# Redesigning a minibinder against RPABC3

The starting design is an 81-residue minibinder that lays its fifth strand alongside a strand of RPABC3, a subunit shared by RNA polymerases I, II and III, here from Stramenopiles.

Target sequence: MATELFEDIFEVRQLNPDGKKFDKVTRVVCKGVSYELELTLDVNSEVYRLRQNEKFTLALVSTLDLEGKPDDGTFNQSGKPTLLDRYDYGMYGKVFQYDHEGGNMVAIYASFGGLLMCLRGEQRHLHMIHNDTRIYCLLRKQ

Starting binder: EKKVELLSASKYSKNEEFKTEKYIFKYGDKEITAYFRQNTKNPKNASAIVELEKDGEIDQIKFKVPKDEFVEKVKKFIQSL

The predicted pose of the binder on its target:
């Protein structure tokens, strides 16, 4: 039972690289600190702000349960602590595309309420993430 | 143009670690559920969790926000979608 699918620290390298229509959504392009990974991530800048050169932890998990019990993505109505309580910003959504780009490189695409993520790098670092699965994307600033 | 309105707010759960309140917002023809969640021993540790329904599936966005800014920040978030 794999509850953690991926974790790395990313550094913001660019904000809004392609320009327009991001007044309320910021697209960040980030470089992995531990591995040679590229992350492109949309965040809602009305409620969460990432700055140039800022470092943050990104975790992809299959469940918020602190003991690893599977969940169905619904909000935990019991009020007990969950993994979400350990992060600053979180999104629940779906991996909708997994591309093999040659040379052991893969690109993984997910959508969280319309906010897009692309995580690109070597398959050996990303193999726990599966197409057509629902995941949590959790961010914590260093 | 559409406006975001708060329809209701209610207590949802409370224990010695967390307090949670449930809020219903209206945006056009849709109702959007959001939760305010706060650590009872450290009230500065507070956040919003907004449920977003799309095609029968529910996505979630969570962000930190103090109680006195919760309604306005959630309205801004919903308006930005």
């Amino acid at each position: 039972m794999a509850t953690e699918l991926f974790e790395d620290i990313f550094e913001v390298r660019q904000l809004n690289p392609d320009g327009k229509k991001f007044d309320k959504v910021t697209r960040v392009v980030c470089k992995g600190v531990s591995y040679e990974l590229e992350l492109t991530l949309d965040v809602n800048s009305e409620v969460y702000r990432l700055r140039q050169n800022e470092k943050f932890t990104l975790a992809l998990v299959s469940t918020l349960d602190l003991e690893g019990k599977p969940d169905d993505g619904t909000f935990n109505q019991s009020g007990k602590p969950t993994l979400l309580d350990r992060y600053d910003y979180g999104m629940y959504g779906k991996v909708f595309q997994y591309d093999h780009e040659g040379g052991n490189m893969v690109a993984i695409y997910a959508s969280f309420g319309g906010l897009l993520m692309c995580l690109r790098g070597e398959q050996r670092h990303l193999h726990m993430i599966h197409n057509d699965t629902r995941i949590y994307c959790l961010l914590r600033k260093q | 143009e559409k406006k975001v309105e708060l329809l209701s707010a209610s207590k949802y759960s409370k224990n010695e670690e967390f307090k949670t309140e449930k809020y219903i917002f209206k945006y056009g023809d849709k109702e959007i559920t959001a939760y305010f969640r706060q650590n009872t021993k450290n009230p500065k540790n507070a956040s919003a969790i907004v449920e977003l329904e799309k095609d029968g599936e529910i996505d979630q966005i969570k962000f930190k926000v103090p109680k006195d800014e919760f309604v306005e920040k959630v309205k801004k978030f919903i308006q930005s979608l």

Every structure and outcome here is a computed prediction, untested by experiment.

Binder Gln60, Lys62 and Lys64 form backbone hydrogen bonds with target Tyr92, Gly90 and Asp88. The binder's sheet also meets the target stretch from Phe75 to Asp85, while its helix rests against target Lys24, Asn44 and Val47. Each design below makes changes to the reference, meaning the best binder so far, initially this one.

## Lys62→Glu, Phe63→Ile and Ser80→Asn

What comes of two changes in strand 5 and one in the helix? The design ranks far lower, with no dependable placement on the target. In the reference, Lys62 hydrogen-bonds to the backbone of target Leu84 and Tyr87, Phe63 touches target Val47, and Ser80 bonds to target Asn44. Glutamate cannot donate hydrogen bonds as lysine does, though any of the changes could contribute.

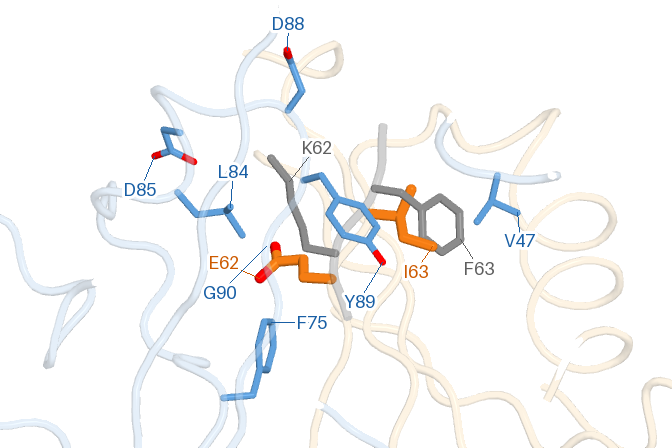
Lys62→Glu and Phe63→Ile, with old side chains gray, new ones orange, and target residues including Val47 and Leu84 blue. These views use one predicted model apiece and draw its polar contacts as dashes; a bond that most other predictions lack is treated as absent in the text.

## Tyr35→Gln, Phe63→Tyr and Lys64→Leu

How does the binder take changes to two aromatics and a lysine? It ranks lower, and its position is uncertain. Tyr35, in strand 3, originally meets target Phe75, Phe63 meets target Val47, and Lys64 forms a salt bridge with target Asp88. Leucine cannot keep that charge pairing, one possible cost among three.

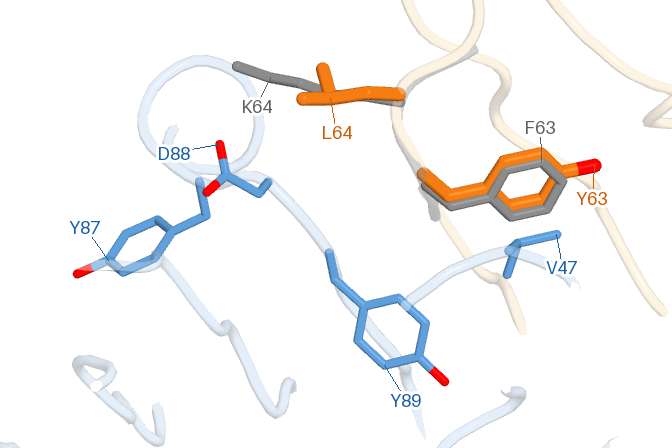
Phe63→Tyr and Lys64→Leu beside target Val47 and Asp88.

## Arg37→Val

Can valine stand in for arginine in strand 3? This single change ranks lower and yields no reliable complex. Arg37 hydrogen-bonds to the backbone of target Gly79 and Lys80 and pairs with target Asp85. Valine probably lacks both the reach and the polar groups for this site.

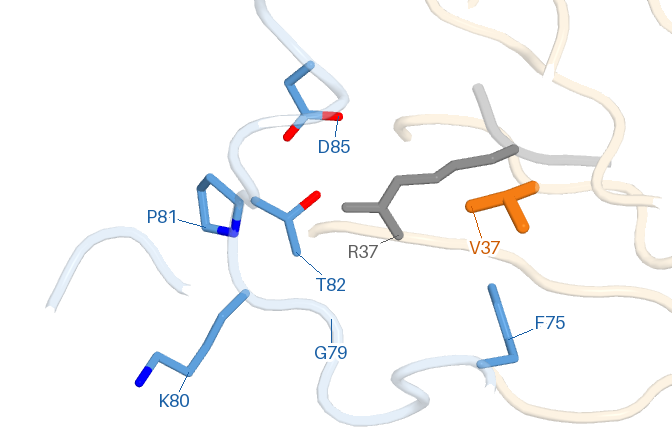
Arg37→Val near target Gly79, Lys80 and Asp85.

## Ser13→Ala, Ile61→Arg and Phe77→Tyr

What if strand 1, strand 5 and the helix change together? The result ranks far lower, without a settled pose. Ser13 only grazes the target, but Ile61 lies against target Tyr89 and Met91, and Phe77 against target Asn44 and Val47. A charge on the greasy patch under Ile61 is a plausible but unisolated cause.

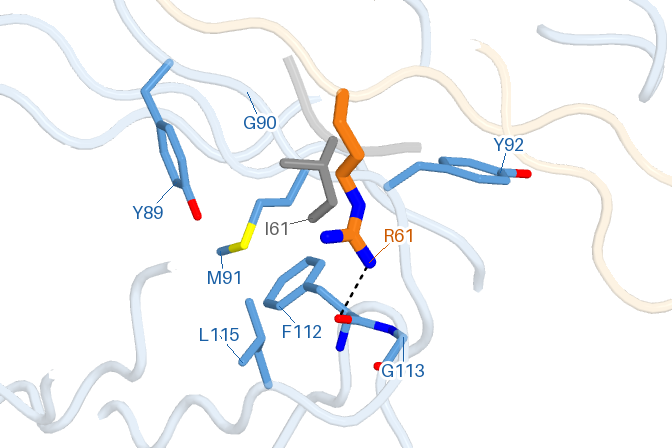
Ile61→Arg beside target Tyr89 and Met91.

## Arg37→Glu, Asp59→Tyr and Lys62→Glu

Where do two charge reversals and a new tyrosine leave the sheet? The design ranks far lower and cannot be placed reliably. Arg37 and Lys62 normally bond to the target backbone, while Asp59, in strand 5, pairs with target Arg134. The changes probably disrupt polar anchors at all three sites.

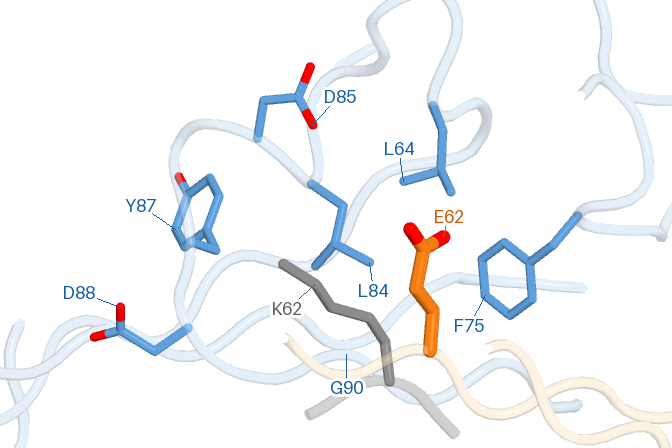
Lys62→Glu near target Leu84, Tyr87 and Gly90.

## Arg37→Glu, Lys64→Arg and Lys76→Ser

What follows from replacing three basic residues? This combination ranks far lower, its pose unresolved. Lys76, in the helix, only brushes target Glu46, and arginine preserves Lys64's charge beside target Asp88. Glu37, however, would face target Asp85, so repulsion is a reasonable suspect.

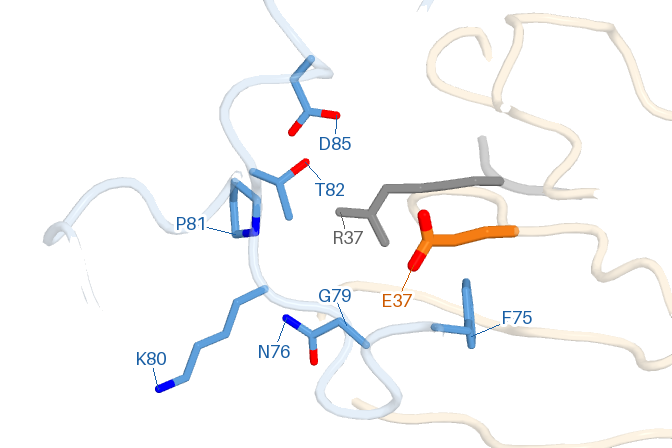
Arg37→Glu near target Lys80 and Asp85.

## Tyr35→Val, Arg37→Asp and Phe77→Asn

Do three smaller side chains suit the interface? Together they rank far lower, giving no trustworthy complex. They remove the rings that meet target Phe75 and Val47 and put an acid where Arg37 pairs with target Asp85. Lost packing and repulsion may both matter.

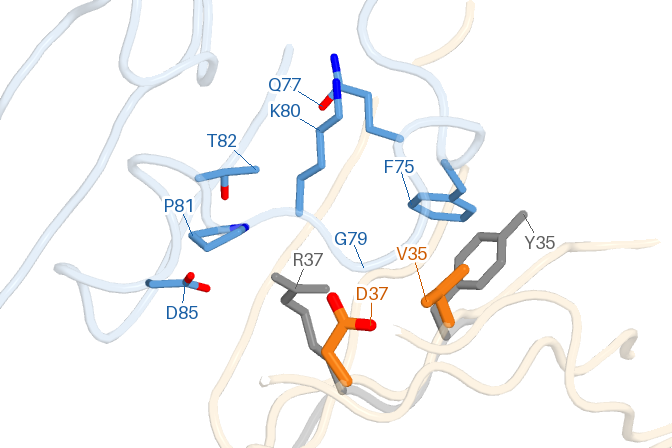
Arg37→Asp and Tyr35→Val near target Phe75 and Asp85.

## Lys64→Arg

What does this strand 5 change do alone? The design ranks higher and becomes the reference. Arg64 keeps the backbone pairing and salt bridge with target Asp88 and adds hydrogen bonds to the backbone of target Asp85 and Tyr87. Binder Arg37 also gains contact with target Phe75. Arginine's broad, donor-rich tip probably engages more oxygens than lysine can. The earlier triple containing it therefore likely suffers from its other changes.

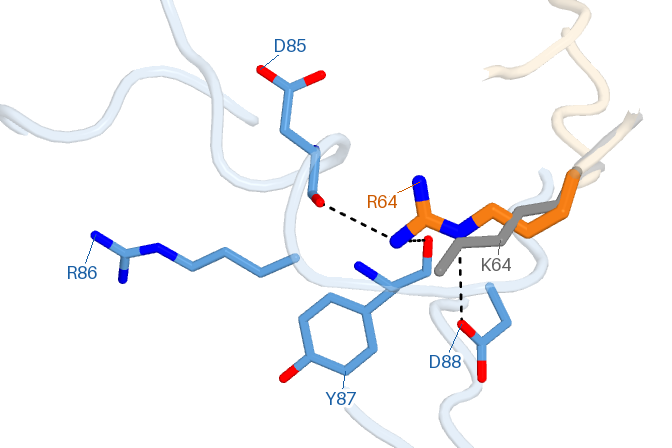
Lys64→Arg beside target Asp85, Tyr87 and Asp88.

## Ser80→Thr

Does an extra methyl group in the helix matter? The design ranks about the same, so serine stays. Thr80 keeps the hydrogen bond to target Asn44 and contact with target Lys24, and also touches target Glu46. An added contact need not improve a design.

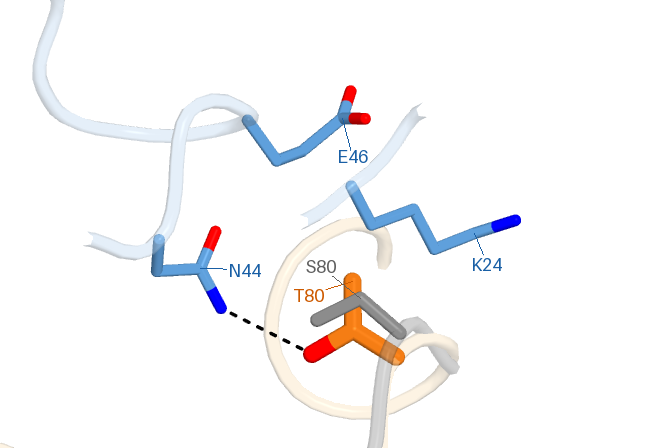
Ser80→Thr with target Lys24, Asn44 and Glu46.

## Gln79→His

What about histidine one position earlier? The ranking is essentially unchanged, and the reference stands. Both side chains merely skim target Lys24, suggesting this position contributes little.

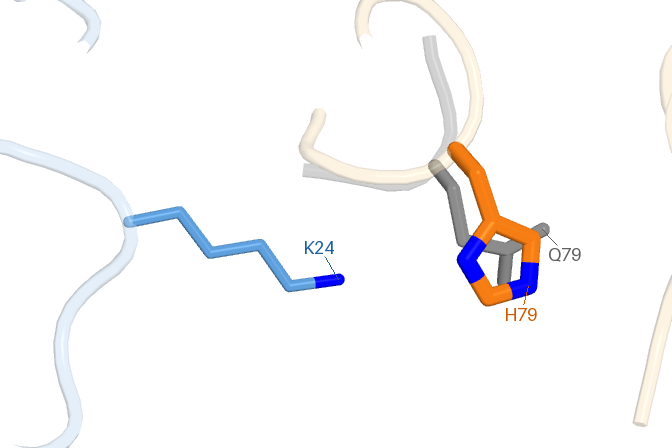
Gln79→His near target Lys24.

## Thr20→Val

What happens when a hydroxyl in strand 2 becomes a methyl? The design ranks higher, and Val20 is carried forward. Where threonine touches target Phe75, valine meets target Gln77. Binder Tyr35, Arg37 and Ile49 also leave Phe75, while binder Glu16 touches target Gly79, and binder Glu17 and Phe18 form backbone hydrogen bonds with it. The benefit may come from this resettling against the target loop.

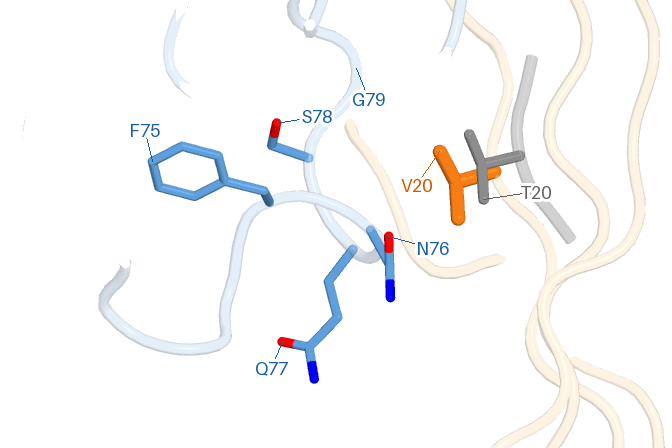
Thr20→Val near target Phe75, Gln77 and Gly79.

## Phe63→Glu

Can an acid replace the ring in strand 5? It ranks far lower, with no convincing placement. Phe63 rests on target Val47, a nonpolar side chain that cannot compensate a charge for losing its surrounding water. This single change suggests the site needs hydrophobic cover.

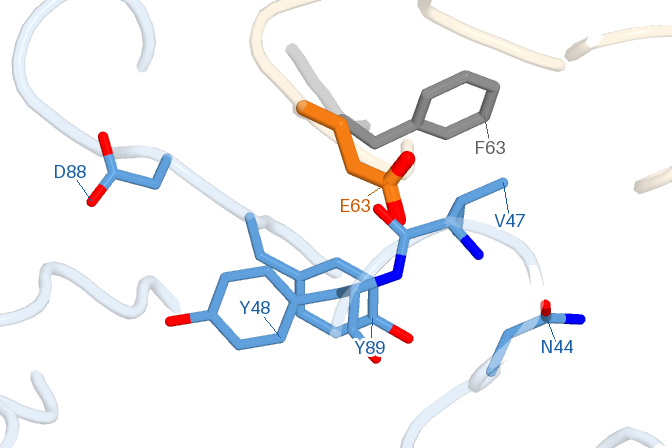
Phe63→Glu, laid onto the reference pose, near target Val47 and Tyr89.

## Glu16→Lys, Arg37→Met and Phe63→Asn

How does a loop charge reversal fare alongside two sheet changes? The design ranks far lower, and its docking is uncertain. In the reference, Glu16 touches target Gly79, and Arg37 bonds to target Ser78, Lys80 and Asp85. Methionine cannot reproduce those bonds, and asparagine probably covers target Val47 poorly, but the effects cannot be separated.

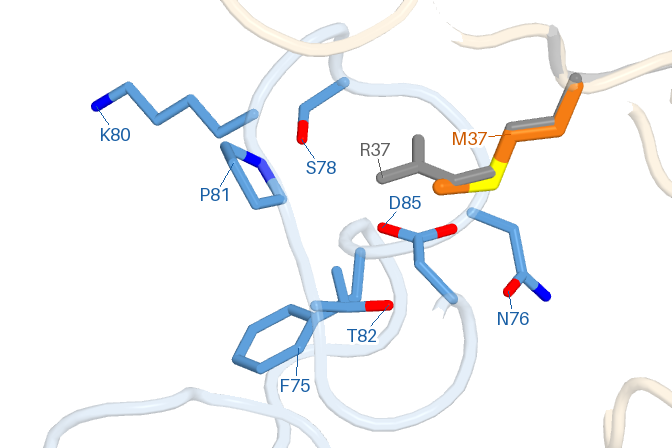
Arg37→Met, laid onto the reference pose, near target Ser78, Lys80 and Asp85.

## Val20→Ile, Arg37→Ser and Phe77→Tyr

Suppose two side chains grow while a third shrinks? The result ranks far lower. Ile20 moves from target Gln77 to Phe75 and Gly79, and nearby contacts rearrange. Ser37 loses arginine's hydrogen bonds and salt bridge, while Tyr77 keeps target Asn44 but loses Val47. The missing arginine is a likely contributor, given the outcome of Arg37→Val.

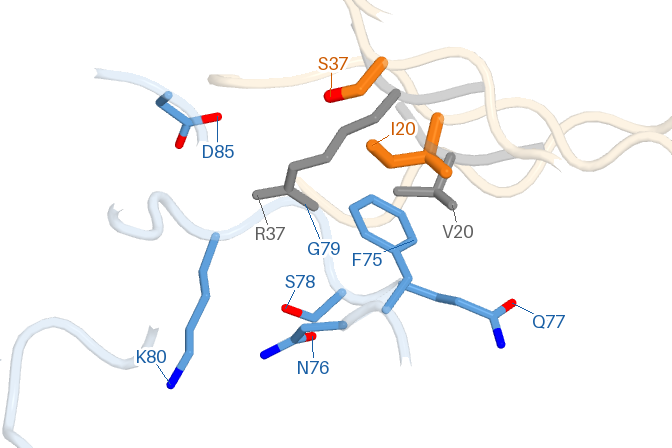
Arg37→Ser and Val20→Ile near target Phe75, Gly79 and Asp85.

## Tyr12→Phe, Asn15→Ser and Lys54→Tyr

What do changes in strand 1, the following loop and strand 4 bring? This design ranks higher, and all three enter the reference. Phe12 still lies against target Gln77, without tyrosine's hydrogen bond. Neither Asn15 nor Lys54 has a consistent contact in the previous reference, whereas Ser15 bonds to the backbone of target Gly79 and Tyr54 covers target Gly113 and Gly114. Glycines leave the backbone exposed, which may suit a flat ring, but no single change can take the credit.

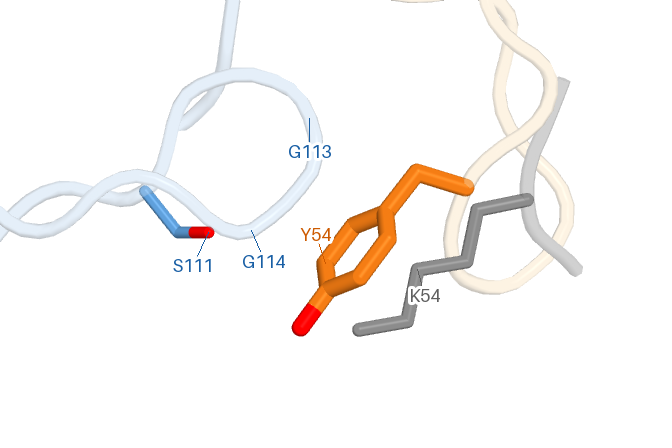
Lys54→Tyr beside target Ser111, Gly113 and Gly114.

## Glu17→His, Phe18→Trp and Arg64→Glu

How do new rings around the start of strand 2 combine with an acid in strand 5? They rank far lower, so the reference stays. His17 largely withdraws from target Pro81, while Trp18 keeps phenylalanine's contacts and adds a hydrogen bond to target Asp85. Glu64 loses arginine's bonds and brings a negative charge close to target Asp88, which probably outweighs any gain.

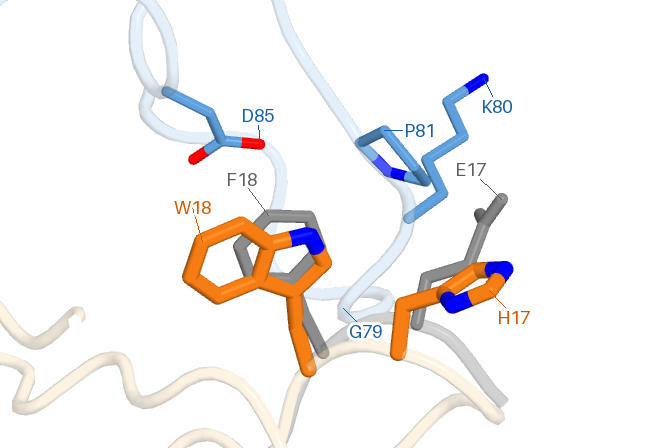
Phe18→Trp and Glu17→His near target Pro81 and Asp85.

## What this target wants from a binder

The best design carries Tyr12→Phe, Asn15→Ser, Thr20→Val, Lys54→Tyr and Lys64→Arg, and ranks far higher than the start.

Final binder: EKKVELLSASKFSKSEEFKVEKYIFKYGDKEITAYFRQNTKNPKNASAIVELEYDGEIDQIKFRVPKDEFVEKVKKFIQSL

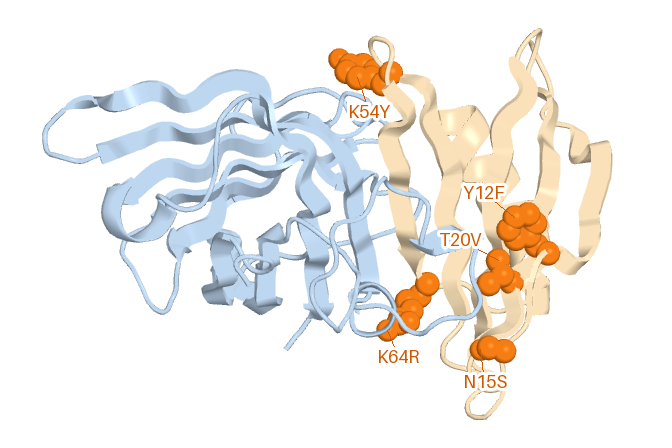
The final complex, with the target pale blue, the binder pale orange and side chains that differ from the start as orange spheres.

The predictions favor a binder strand paired with target Asp88 to Tyr92, supported by long, positive side chains. Arg37 serves target Asp85 and Arg64 serves target Asp88, each also reaching the target backbone, and single changes support both. Binder Lys62 and Asp59 appear to be further polar anchors, though they are changed only in combinations.

Hydrophobic residues are favored at binder positions 61, 63 and 77, against target Tyr89, Met91 and Val47, with the clearest evidence for Phe63. Valine is preferred to threonine at binder position 20, perhaps indirectly, since it has no steady target contact in the final complex. Binder Phe12, Ser15 and Tyr54 help as a group.

The predictions argue against acids facing target Asp85 or Asp88, against replacing binder Arg37, and against charges on the hydrophobic patch. The changes tried at binder positions 79 and 80 make little difference.